The target is an Ohr family peroxiredoxin from Telmatocola sagniphila, and the binder is a 66-residue miniprotein.

Target sequence: MIAQKYENGFDPMESRKSSPIRTRKEVLYTARVVTTCGREGASRSSDGRLDVKYSRPESGGIGTNPEQLFAACWSASFEGAMAIIARKMKITIPEELAIEAEVDLCSSDKGFFLQARLNISLPDLDHKVALTLVNAAHLNCPYSKAVKGNVGVEINLV

Starting binder sequence: MTPEEVKAKILALYDRLFADPSPKEKKELIDQLEPLQIKMMEMGVPGWVNPDGSGYNRKKFLERLQ

The two are predicted to dock like this:
Amino acid sequence: MIAQKYENGFDPMESRKSSPIRTRKEVLYTARVVTTCGREGASRSSDGRLDVKYSRPESGGIGTNPEQLFAACWSASFEGAMAIIARKMKITIPEELAIEAEVDLCSSDKGFFLQARLNISLPDLDHKVALTLVNAAHLNCPYSKAVKGNVGVEINLV
Amino acid sequence: MTPEEVKAKILALYDRLFADPSPKEKKELIDQLEPLQIKMMEMGVPGWVNPDGSGYNRKKFLERLQ
Repeated sequence: MIAQKYENGFDPMESRKSSPIRTRKEVLYTARVVTTCGREGASRSSDGRLDVKYSRPESGGIGTNPEQLFAACWSASFEGAMAIIARKMKITIPEELAIEAEVDLCSSDKGFFLQARLNISLPDLDHKVALTLVNAAHLNCPYSKAVKGNVGVEINLV
Repeated sequence: MTPEEVKAKILALYDRLFADPSPKEKKELIDQLEPLQIKMMEMGVPGWVNPDGSGYNRKKFLERLQ
């Protein structure tokens, strides 16, 4: 099955929250980051909270890279989505929750693209509950939504 | 059933699950969701959870977290 295109990628859960064709929106905050010199450069946020240097992985440098940042932001956002869903389900997420996000930088004749795996450990949580929680989190996580239909994603309960 | 039909059923069950059901209803909804969610994964629909993590070594994952 093709991940549904924007017109057909309609998320019924979102639709049920926004029944009229006019959707109410609110910007909760705006992050601002300036990046220079690319994959051997740096990014700094306007408030100084993000201040990172980049190195290509093969270079021997100690900088990070966009794929590591994407893995970090997606896994953090995903855990946030899980917390929201767990609250709605009236369950407690285990303290030992761990997410390993793997992000591949890939190349083809059509250029560069990403693919990913989210490996999620929820020890001591009932398996059916964990399955319900994680699938719902993926449907509601802003980063999962942003990549829907575009980035191949595997999600594993480990 | 088509993937679209299975997804519609899943979303309807989620709507009921998030509408503050009794503990008994919550368990029943979760029990109903499981086979449908597994069916989505088995049909190859992207973005549905692989429930057993087959092929992934959980011990090595947890060791990396130390």

Every structure and every outcome described here is computed by a structure prediction model, not measured, and may not reflect real binding.

The first step makes three swaps in the binder: L11F and F18H in helix 1, and R64G in helix 3. Taken on its own, the L11F/F18H/R64G combination appears to disfavor binding strongly in the model, so the starting design remains the parent. In that parent, L11 packs against the target's P12, F18 lies against I85, K88 and M89, and R64 forms a salt bridge with E100. The model finds no reliable placement for the variant, so its new contacts can't be read. One likely factor is that glycine has no side chain to pair with E100, but the three swaps can't be separated.

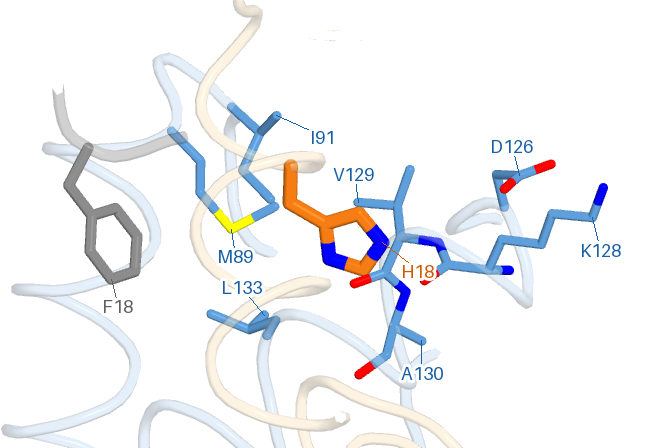
Binder swap F18H laid onto the earlier design's pose, with the old side chain in gray, the new one in orange and target residues including M89, K128 and V129 in blue. Each close-up shows one of several predicted models, with close polar atoms joined by dashes; the text follows the consensus of the predictions, so the two can differ.

The next step makes a single swap, Y14F, in the middle of helix 1. Versus the parent, the Y14F variant is probably the stronger binder by the model's estimate, and it becomes the new parent. Y14 uses its side chain to hydrogen-bond to the backbone of the target's T132 and A136, and it also packs on T132, A136 and L139. F14 gives up those hydrogen bonds and keeps its packing on A136 and L139. Nearby, the binder's Q37 gains a hydrogen bond to T132, while E34 no longer packs on L131. A plausible reading is that a purely greasy ring suits the A136 and L139 surface better than one carrying a polar hydroxyl.

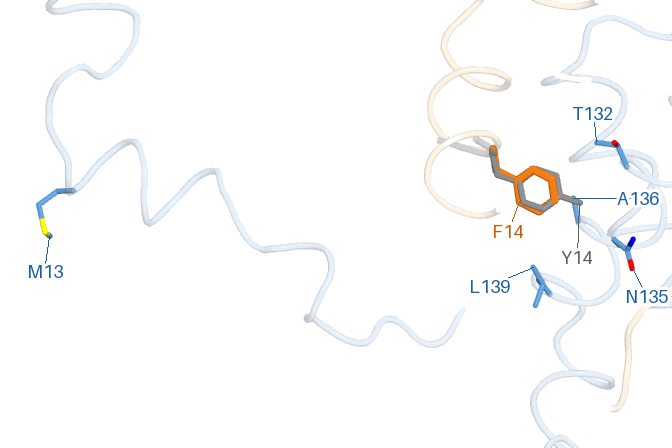
Binder swap Y14F beside target residues T132, N135, A136 and L139.

Three loop swaps follow together: P46D, G53S and Y56H. Predicted affinity of the binder for the target following P46D/G53S/Y56H, with the parent as reference, increases, and all three swaps are carried forward. P46 has no lasting contact with the target. D46 packs on G152 and V153, and its side chain hydrogen-bonds to the backbone of V153. Next to it, G47 gains a backbone-to-backbone hydrogen bond with V153. There is a cost at position 53, where the glycine's backbone pairing with L157 disappears, and position 56 makes no steady contact before or after. The new polar contacts of D46 may account for the gain, though no variant tests them alone.

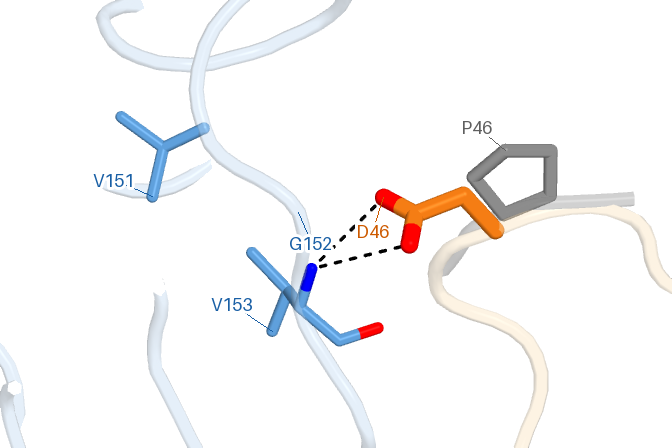
Binder swap P46D beside target residues V151, G152 and V153.

The next step is the single swap N57S, at the start of helix 3. The model suggests that N57S leaves affinity for the target about where it was, and the parent is kept. Neither N57 nor S57 holds a steady contact with the target. The neighboring R58 shifts a little: it begins to pack on P123 and loses its side-chain hydrogen bond to the backbone of V158. Trading one small polar residue for another away from the interface would be expected to matter little, which fits the result.

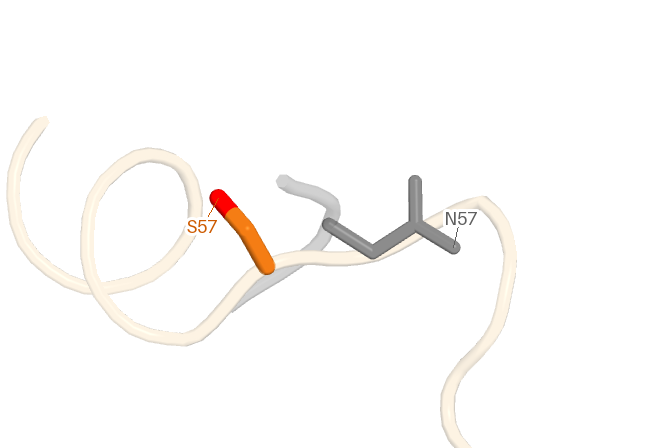
Binder swap N57S, with no target residue close enough to be drawn.

Now D46V in the loop is paired with F61V in helix 3. Taken on its own, the D46V/F61V pair appears to disfavor binding by a wide margin in the model, and the parent stands. D46 packs on G152 and V153 and hydrogen-bonds to the backbone of V153, while F61 covers A98, E100, N119, S121 and V158. The model can't place the variant dependably, so there is no new set of contacts to compare. Valine's side chain can't form the hydrogen bond that D46 makes, and it is much smaller than phenylalanine, so either swap could contribute.

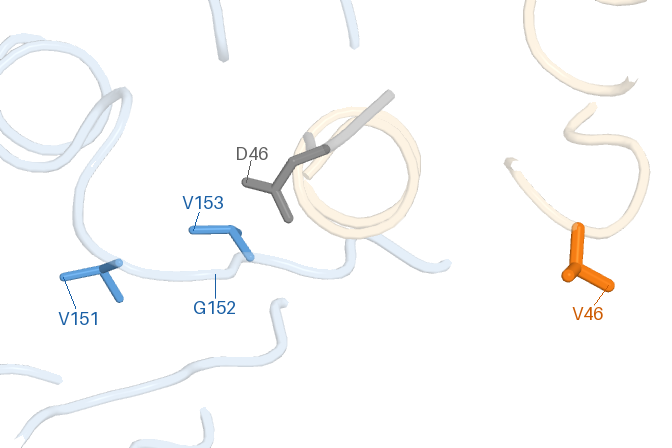
Binder swap D46V laid onto the earlier design's pose, beside target residues V151, G152 and V153.

The next pair is K7Y, near the start of helix 1, and Q37H, in helix 2. Versus the parent, the K7Y/Q37H variant is probably a far weaker binder, as the model sees it, and it is set aside. K7 sits near the target's K148, a pairing of like charges, and Y7 instead packs on L139. Q37 packs on L131 and N135 and hydrogen-bonds to T132 and N135; H37 still packs there, adds packing on T132 and keeps only the hydrogen bond to N135. One lost hydrogen bond is a thin explanation for so large a drop, and the contacts offer no better one.

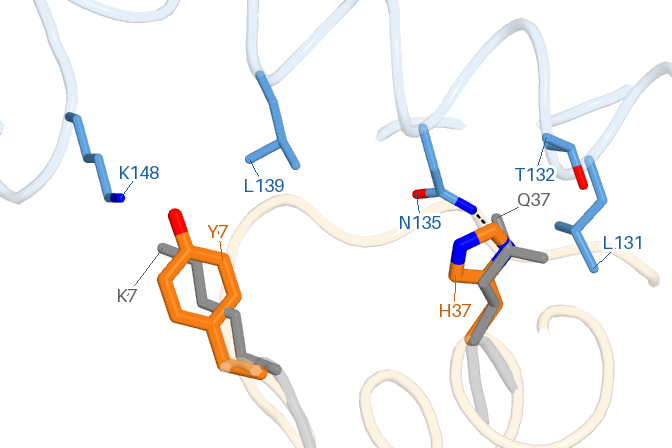
Binder swaps K7Y and Q37H beside target residues L131, T132, N135, L139 and K148.

F18L in helix 1 and N50I in the loop come next. Predicted affinity of the binder for the target following F18L/N50I, with the parent as reference, decreases sharply, so neither swap is carried forward. F18 packs on I85, K88 and M89, and N50 pairs backbone to backbone with I155 and L157. The variant has no trustworthy pose. Leucine is still greasy, but it is smaller than phenylalanine and lacks the flat aromatic ring, which may leave this patch less well covered. Whether N50I does as much harm, or more, can't be told from the pair.

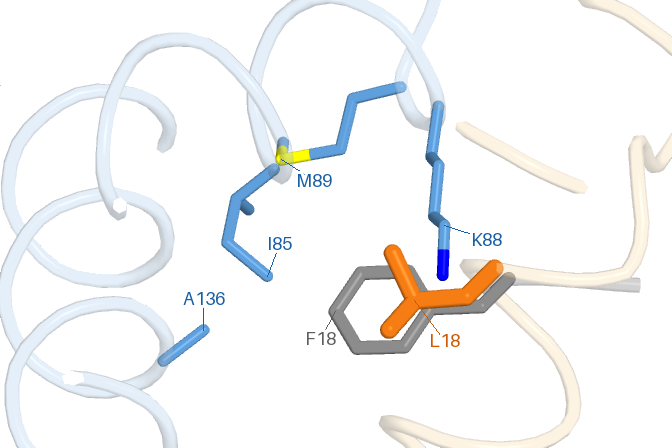
Binder swap F18L beside target residues I85, K88, M89 and A136.

The following step changes two neighbors in the loop, W48I and V49Y. The model suggests that W48I/V49Y leaves affinity for the target far lower than before, and the parent is unchanged. W48 packs on N135 and L139. V49 packs on L131, V134, N135, I155 and L157, and its backbone hydrogen-bonds to N135. With the swaps in place, the model has no dependable arrangement to show. Size is a reasonable suspect at both positions: isoleucine is smaller than tryptophan, and tyrosine is much bulkier than a valine that already touches five target residues.

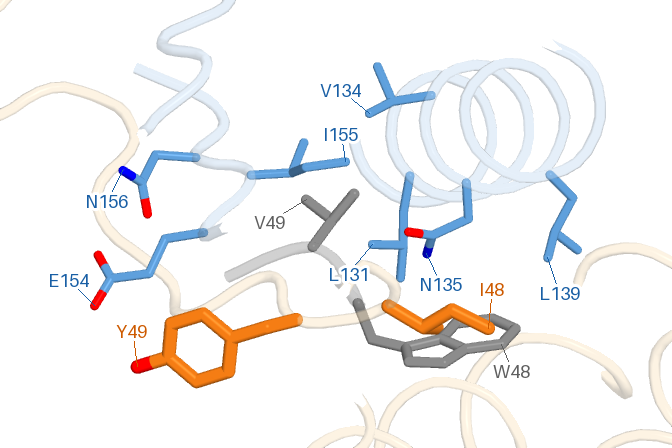
Binder swaps W48I and V49Y beside target residues including L131, N135, L139 and I155.

Three swaps come together here: D31T and E34Q in helix 2, and P51I in the loop. Taken on its own, D31T/E34Q/P51I appears to disfavor binding strongly in the model, and the parent is retained. D31 and E34 both form salt bridges with the target's K128, and E34 packs on it too. P51 makes only slight contact with H127 and L157. The variant's pose is too uncertain to read. Threonine and glutamine are both uncharged, so the likely loss is the pair of negative charges facing K128, although P51I may also play a part.

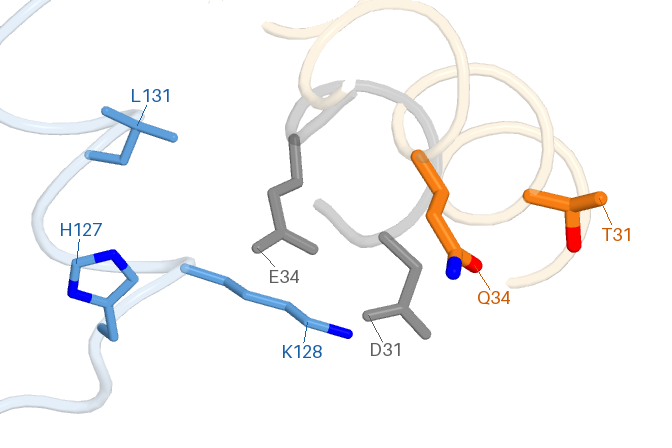
Binder swaps D31T and E34Q laid onto the earlier design's pose, beside target residues H127, K128 and L131.

The next step combines F18H in helix 1 with R64E in helix 3. Versus the parent, the F18H/R64E variant is probably much the weaker binder, according to the model, and the parent carries on. F18 packs on I85, K88 and M89, while R64 forms a salt bridge with E100. No reliable pose emerges for the pair. At position 64 the chemistry is suggestive: glutamate would replace an attraction to E100 with a repulsion between two negative charges. The effect of the more polar histidine can't be separated from that.

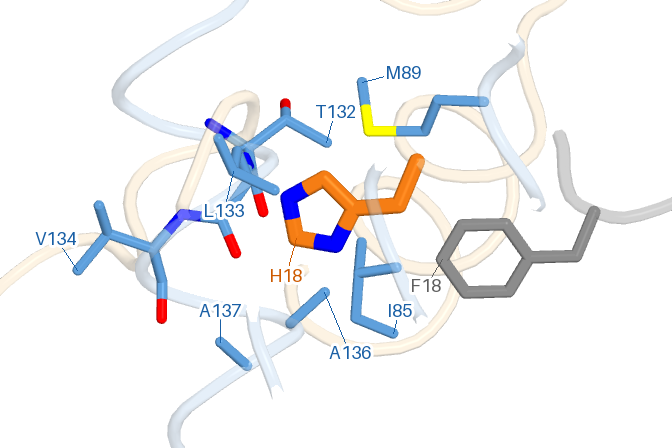
Binder swap F18H laid onto the earlier design's pose, beside target residues including I85, M89, T132 and A136.

F18M in helix 1, I30T in helix 2 and V49R in the loop are then tried together. Predicted affinity of the binder for the target following F18M/I30T/V49R, with the parent as reference, decreases by a large amount, and none of the three is kept. F18 packs on I85, K88 and M89; I30 packs on K128 and V129; V49 packs on L131, V134, N135, I155 and L157. Again the model reaches no steady placement. Arginine brings a long, charged side chain to a mostly greasy patch, which probably hurts, but the other two swaps also alter packing positions.

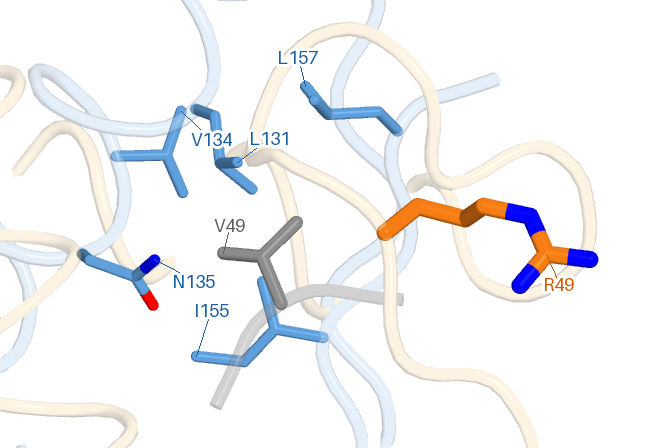
Binder swap V49R laid onto the earlier design's pose, beside target residues L131, V134, N135, I155 and L157.

The next three swaps are K7L in helix 1, Q37M in helix 2 and D46E in the loop. The model suggests that K7L/Q37M/D46E leaves affinity for the target roughly where it was, so the parent stays in place. L7 makes no steady contact, which removes the like charge near K148. M37 packs on L131, T132 and N135 but loses both of Q37's hydrogen bonds. E46 keeps its hydrogen bond to the backbone of V153 and its packing on G152, while G47 loses its backbone pairing with V153. Small gains and losses may cancel here; keeping the acid at position 46 fits that picture.

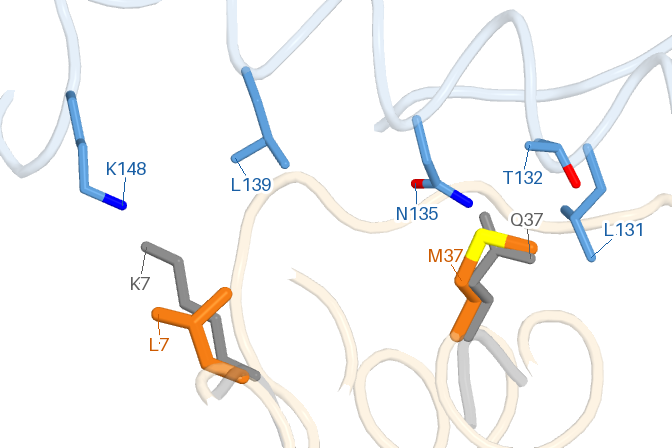
Binder swaps K7L and Q37M beside target residues L131, T132, N135, L139 and K148.

M41Y, at the end of helix 2, and K59Q, in helix 3, are swapped together next. Taken on its own, the M41Y/K59Q pair appears to favor binding in the model, and it becomes the new parent. Neither position has a steady contact with the target before or after. Elsewhere, the backbone of P51 gains a hydrogen bond to H127, while N50 loses its backbone pairing with L157. That is roughly an even trade, so the contacts don't explain the improvement, and nothing shows which swap matters.

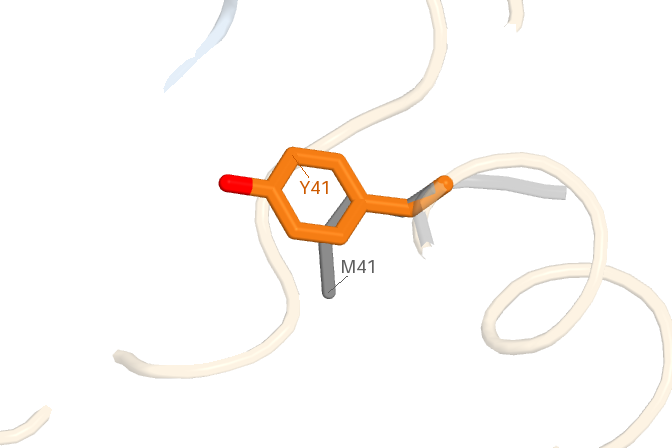
Binder swap M41Y, with no target residue close enough to be drawn.

Q37S in helix 2, V49A in the loop and R64Y in helix 3 make up the following step. Versus the parent, the Q37S/V49A/R64Y variant is probably the weaker binder on the model's reckoning, and it is not adopted. S37 packs only on L131, losing contact with T132 and N135. A49 keeps its backbone hydrogen bond to N135 but packs only on I155. R64 packs on E100 and forms a salt bridge with it, whereas Y64 has no steady contact. D46 gains packing on V153, which is small compensation. Shorter side chains at 37 and 49 and a lost charge at 64 all point the same way, though their shares are unknown.

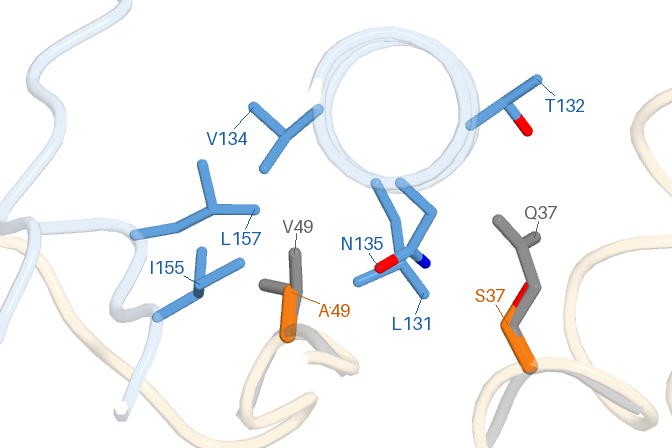
Binder swaps Q37S and V49A beside target residues including L131, T132, N135 and I155.

The next trio is L11M in helix 1, I38E in helix 2 and R64F in helix 3. Predicted affinity of the binder for the target following L11M/I38E/R64F, with the parent as reference, decreases, and the parent holds. L11 only grazes L139, and M11 does the same. I38 has no steady contact, while E38 comes just within reach of L131. F64 loses the salt bridge and has only marginal contact with E100. The side chain of S53 gains a hydrogen bond to the backbone of L157, evidently without making up the difference. The missing positive charge opposite E100 is the clearest loss, but not a proven cause.

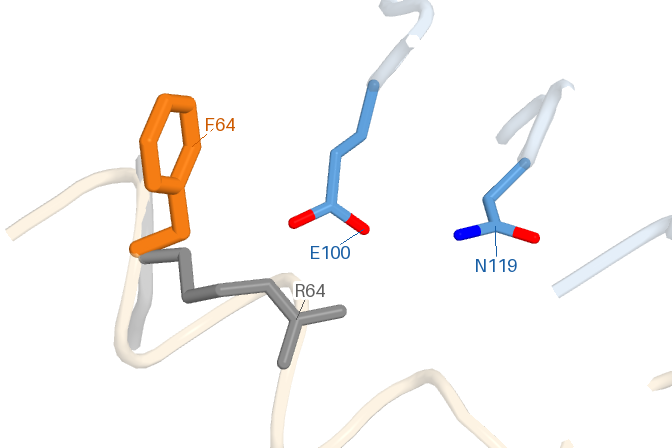
Binder swap R64F beside target residues E100 and N119.

Next come L17F and F18Y, side by side in helix 1, with R58I in helix 3. The model suggests that L17F/F18Y/R58I leaves affinity for the target far lower than before, so the parent is kept. L17 packs on M89, and F18 on I85, K88 and M89. R58 does several jobs: its side chain hydrogen-bonds to S121 and to the backbone of V158, and it packs on V158. The variant can't be placed with confidence. Isoleucine's side chain can't form hydrogen bonds, so R58I probably costs something, while the effects of the helix 1 swaps remain unresolved.

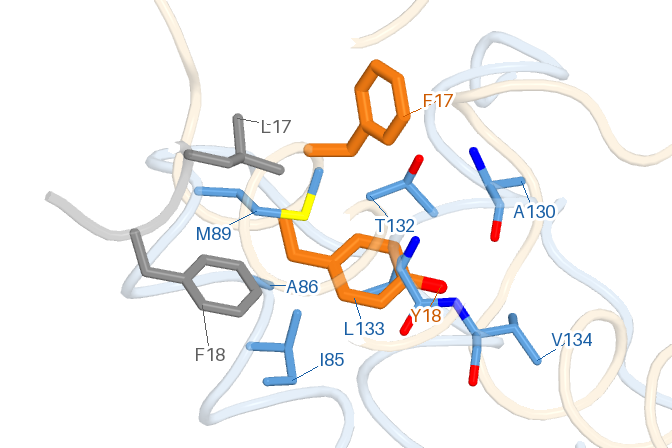
Binder swaps L17F and F18Y laid onto the earlier design's pose, beside target residues including I85, M89, A130 and T132.

The last step joins W48D in the loop with F61L and R64L in helix 3. Taken on its own, W48D/F61L/R64L appears to disfavor binding strongly in the model, and the parent survives. D48 gives up W48's packing on N135 and L139 for a hydrogen bond to H138, packing on H138 and V153, and a backbone pairing with I155. L61 keeps A98, E100 and S121 but loses N119 and V158. L64 still packs on E100 without the salt bridge. Y41 and N50 gain hydrogen bonds to E154, and F14 adds packing on N135, while Q37 loses its hydrogen bond to T132 and D46 loses both its packing on G152 and its hydrogen bond to V153. New polar contacts apparently don't repay the lost aromatic bulk and charge pairing.

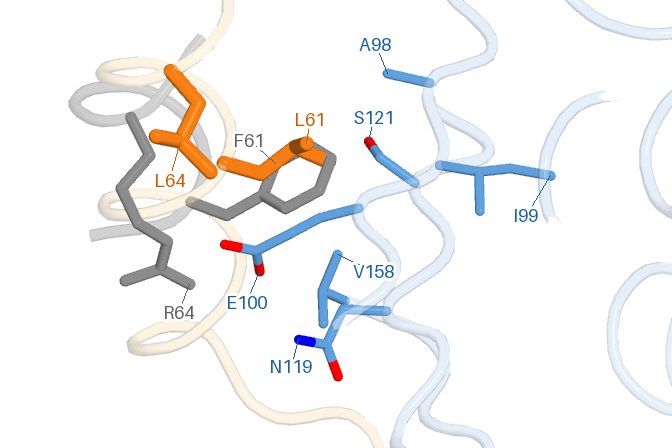
Binder swaps F61L and R64L beside target residues A98, I99, E100, N119, S121 and V158.

The best design overall is therefore the parent that includes M41Y/K59Q. It carries Y14F, P46D, G53S, Y56H, M41Y and K59Q, and is predicted to bind far more strongly than the starting design.

Final binder sequence: MTPEEVKAKILALFDRLFADPSPKEKKELIDQLEPLQIKMYEMGVDGWVNPDSSGHNRQKFLERLQ

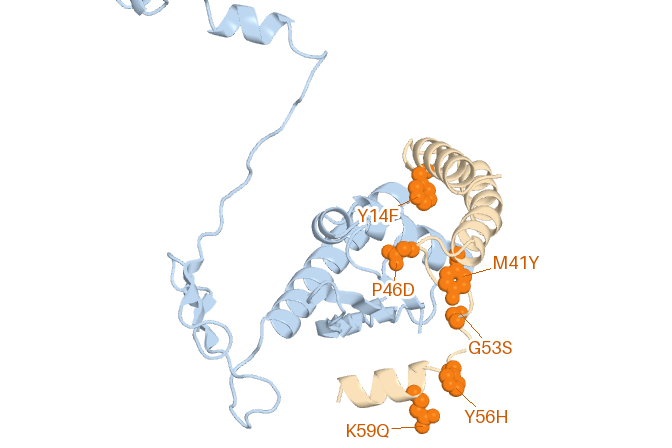
The whole final complex, with the target in pale blue, the binder in pale orange and the side chains that differ from the start as orange spheres.

What this target wants, as far as the predictions go, is a greasy, well-filled contact framed by a few matched charges. In helix 1, they favor phenylalanine at 14, the one gain traced to a single swap, against A136 and L139. They also favor keeping F18 over I85, K88 and M89: histidine, leucine, methionine and tyrosine all appear in losing variants, though always with other swaps. In the loop, W48 and a mid-sized, greasy V49 look worth keeping, since larger, charged and smaller replacements at 49 all coincide with losses. An acid at 46 is favored for reaching the backbone of V153. In helix 3, F61 seems to need its aromatic bulk, and R58 its hydrogen bonds.

Charges should oppose those of the target. The predictions favor acids at 31 and 34 facing K128, and arginine at 64 facing E100, where every replacement tried, whether glycine, glutamate, tyrosine, phenylalanine or leucine, belongs to a weaker variant. Positions 7 and 37 look more tolerant, but only in certain combinations. The things to avoid are shrinking the aromatic anchors, putting charge into the greasy patch around V49, and removing the charged partners of K128 and E100. Most of these lessons rest on swaps made together, so single swaps at 18, 49, 61 and 64 would be the most useful checks.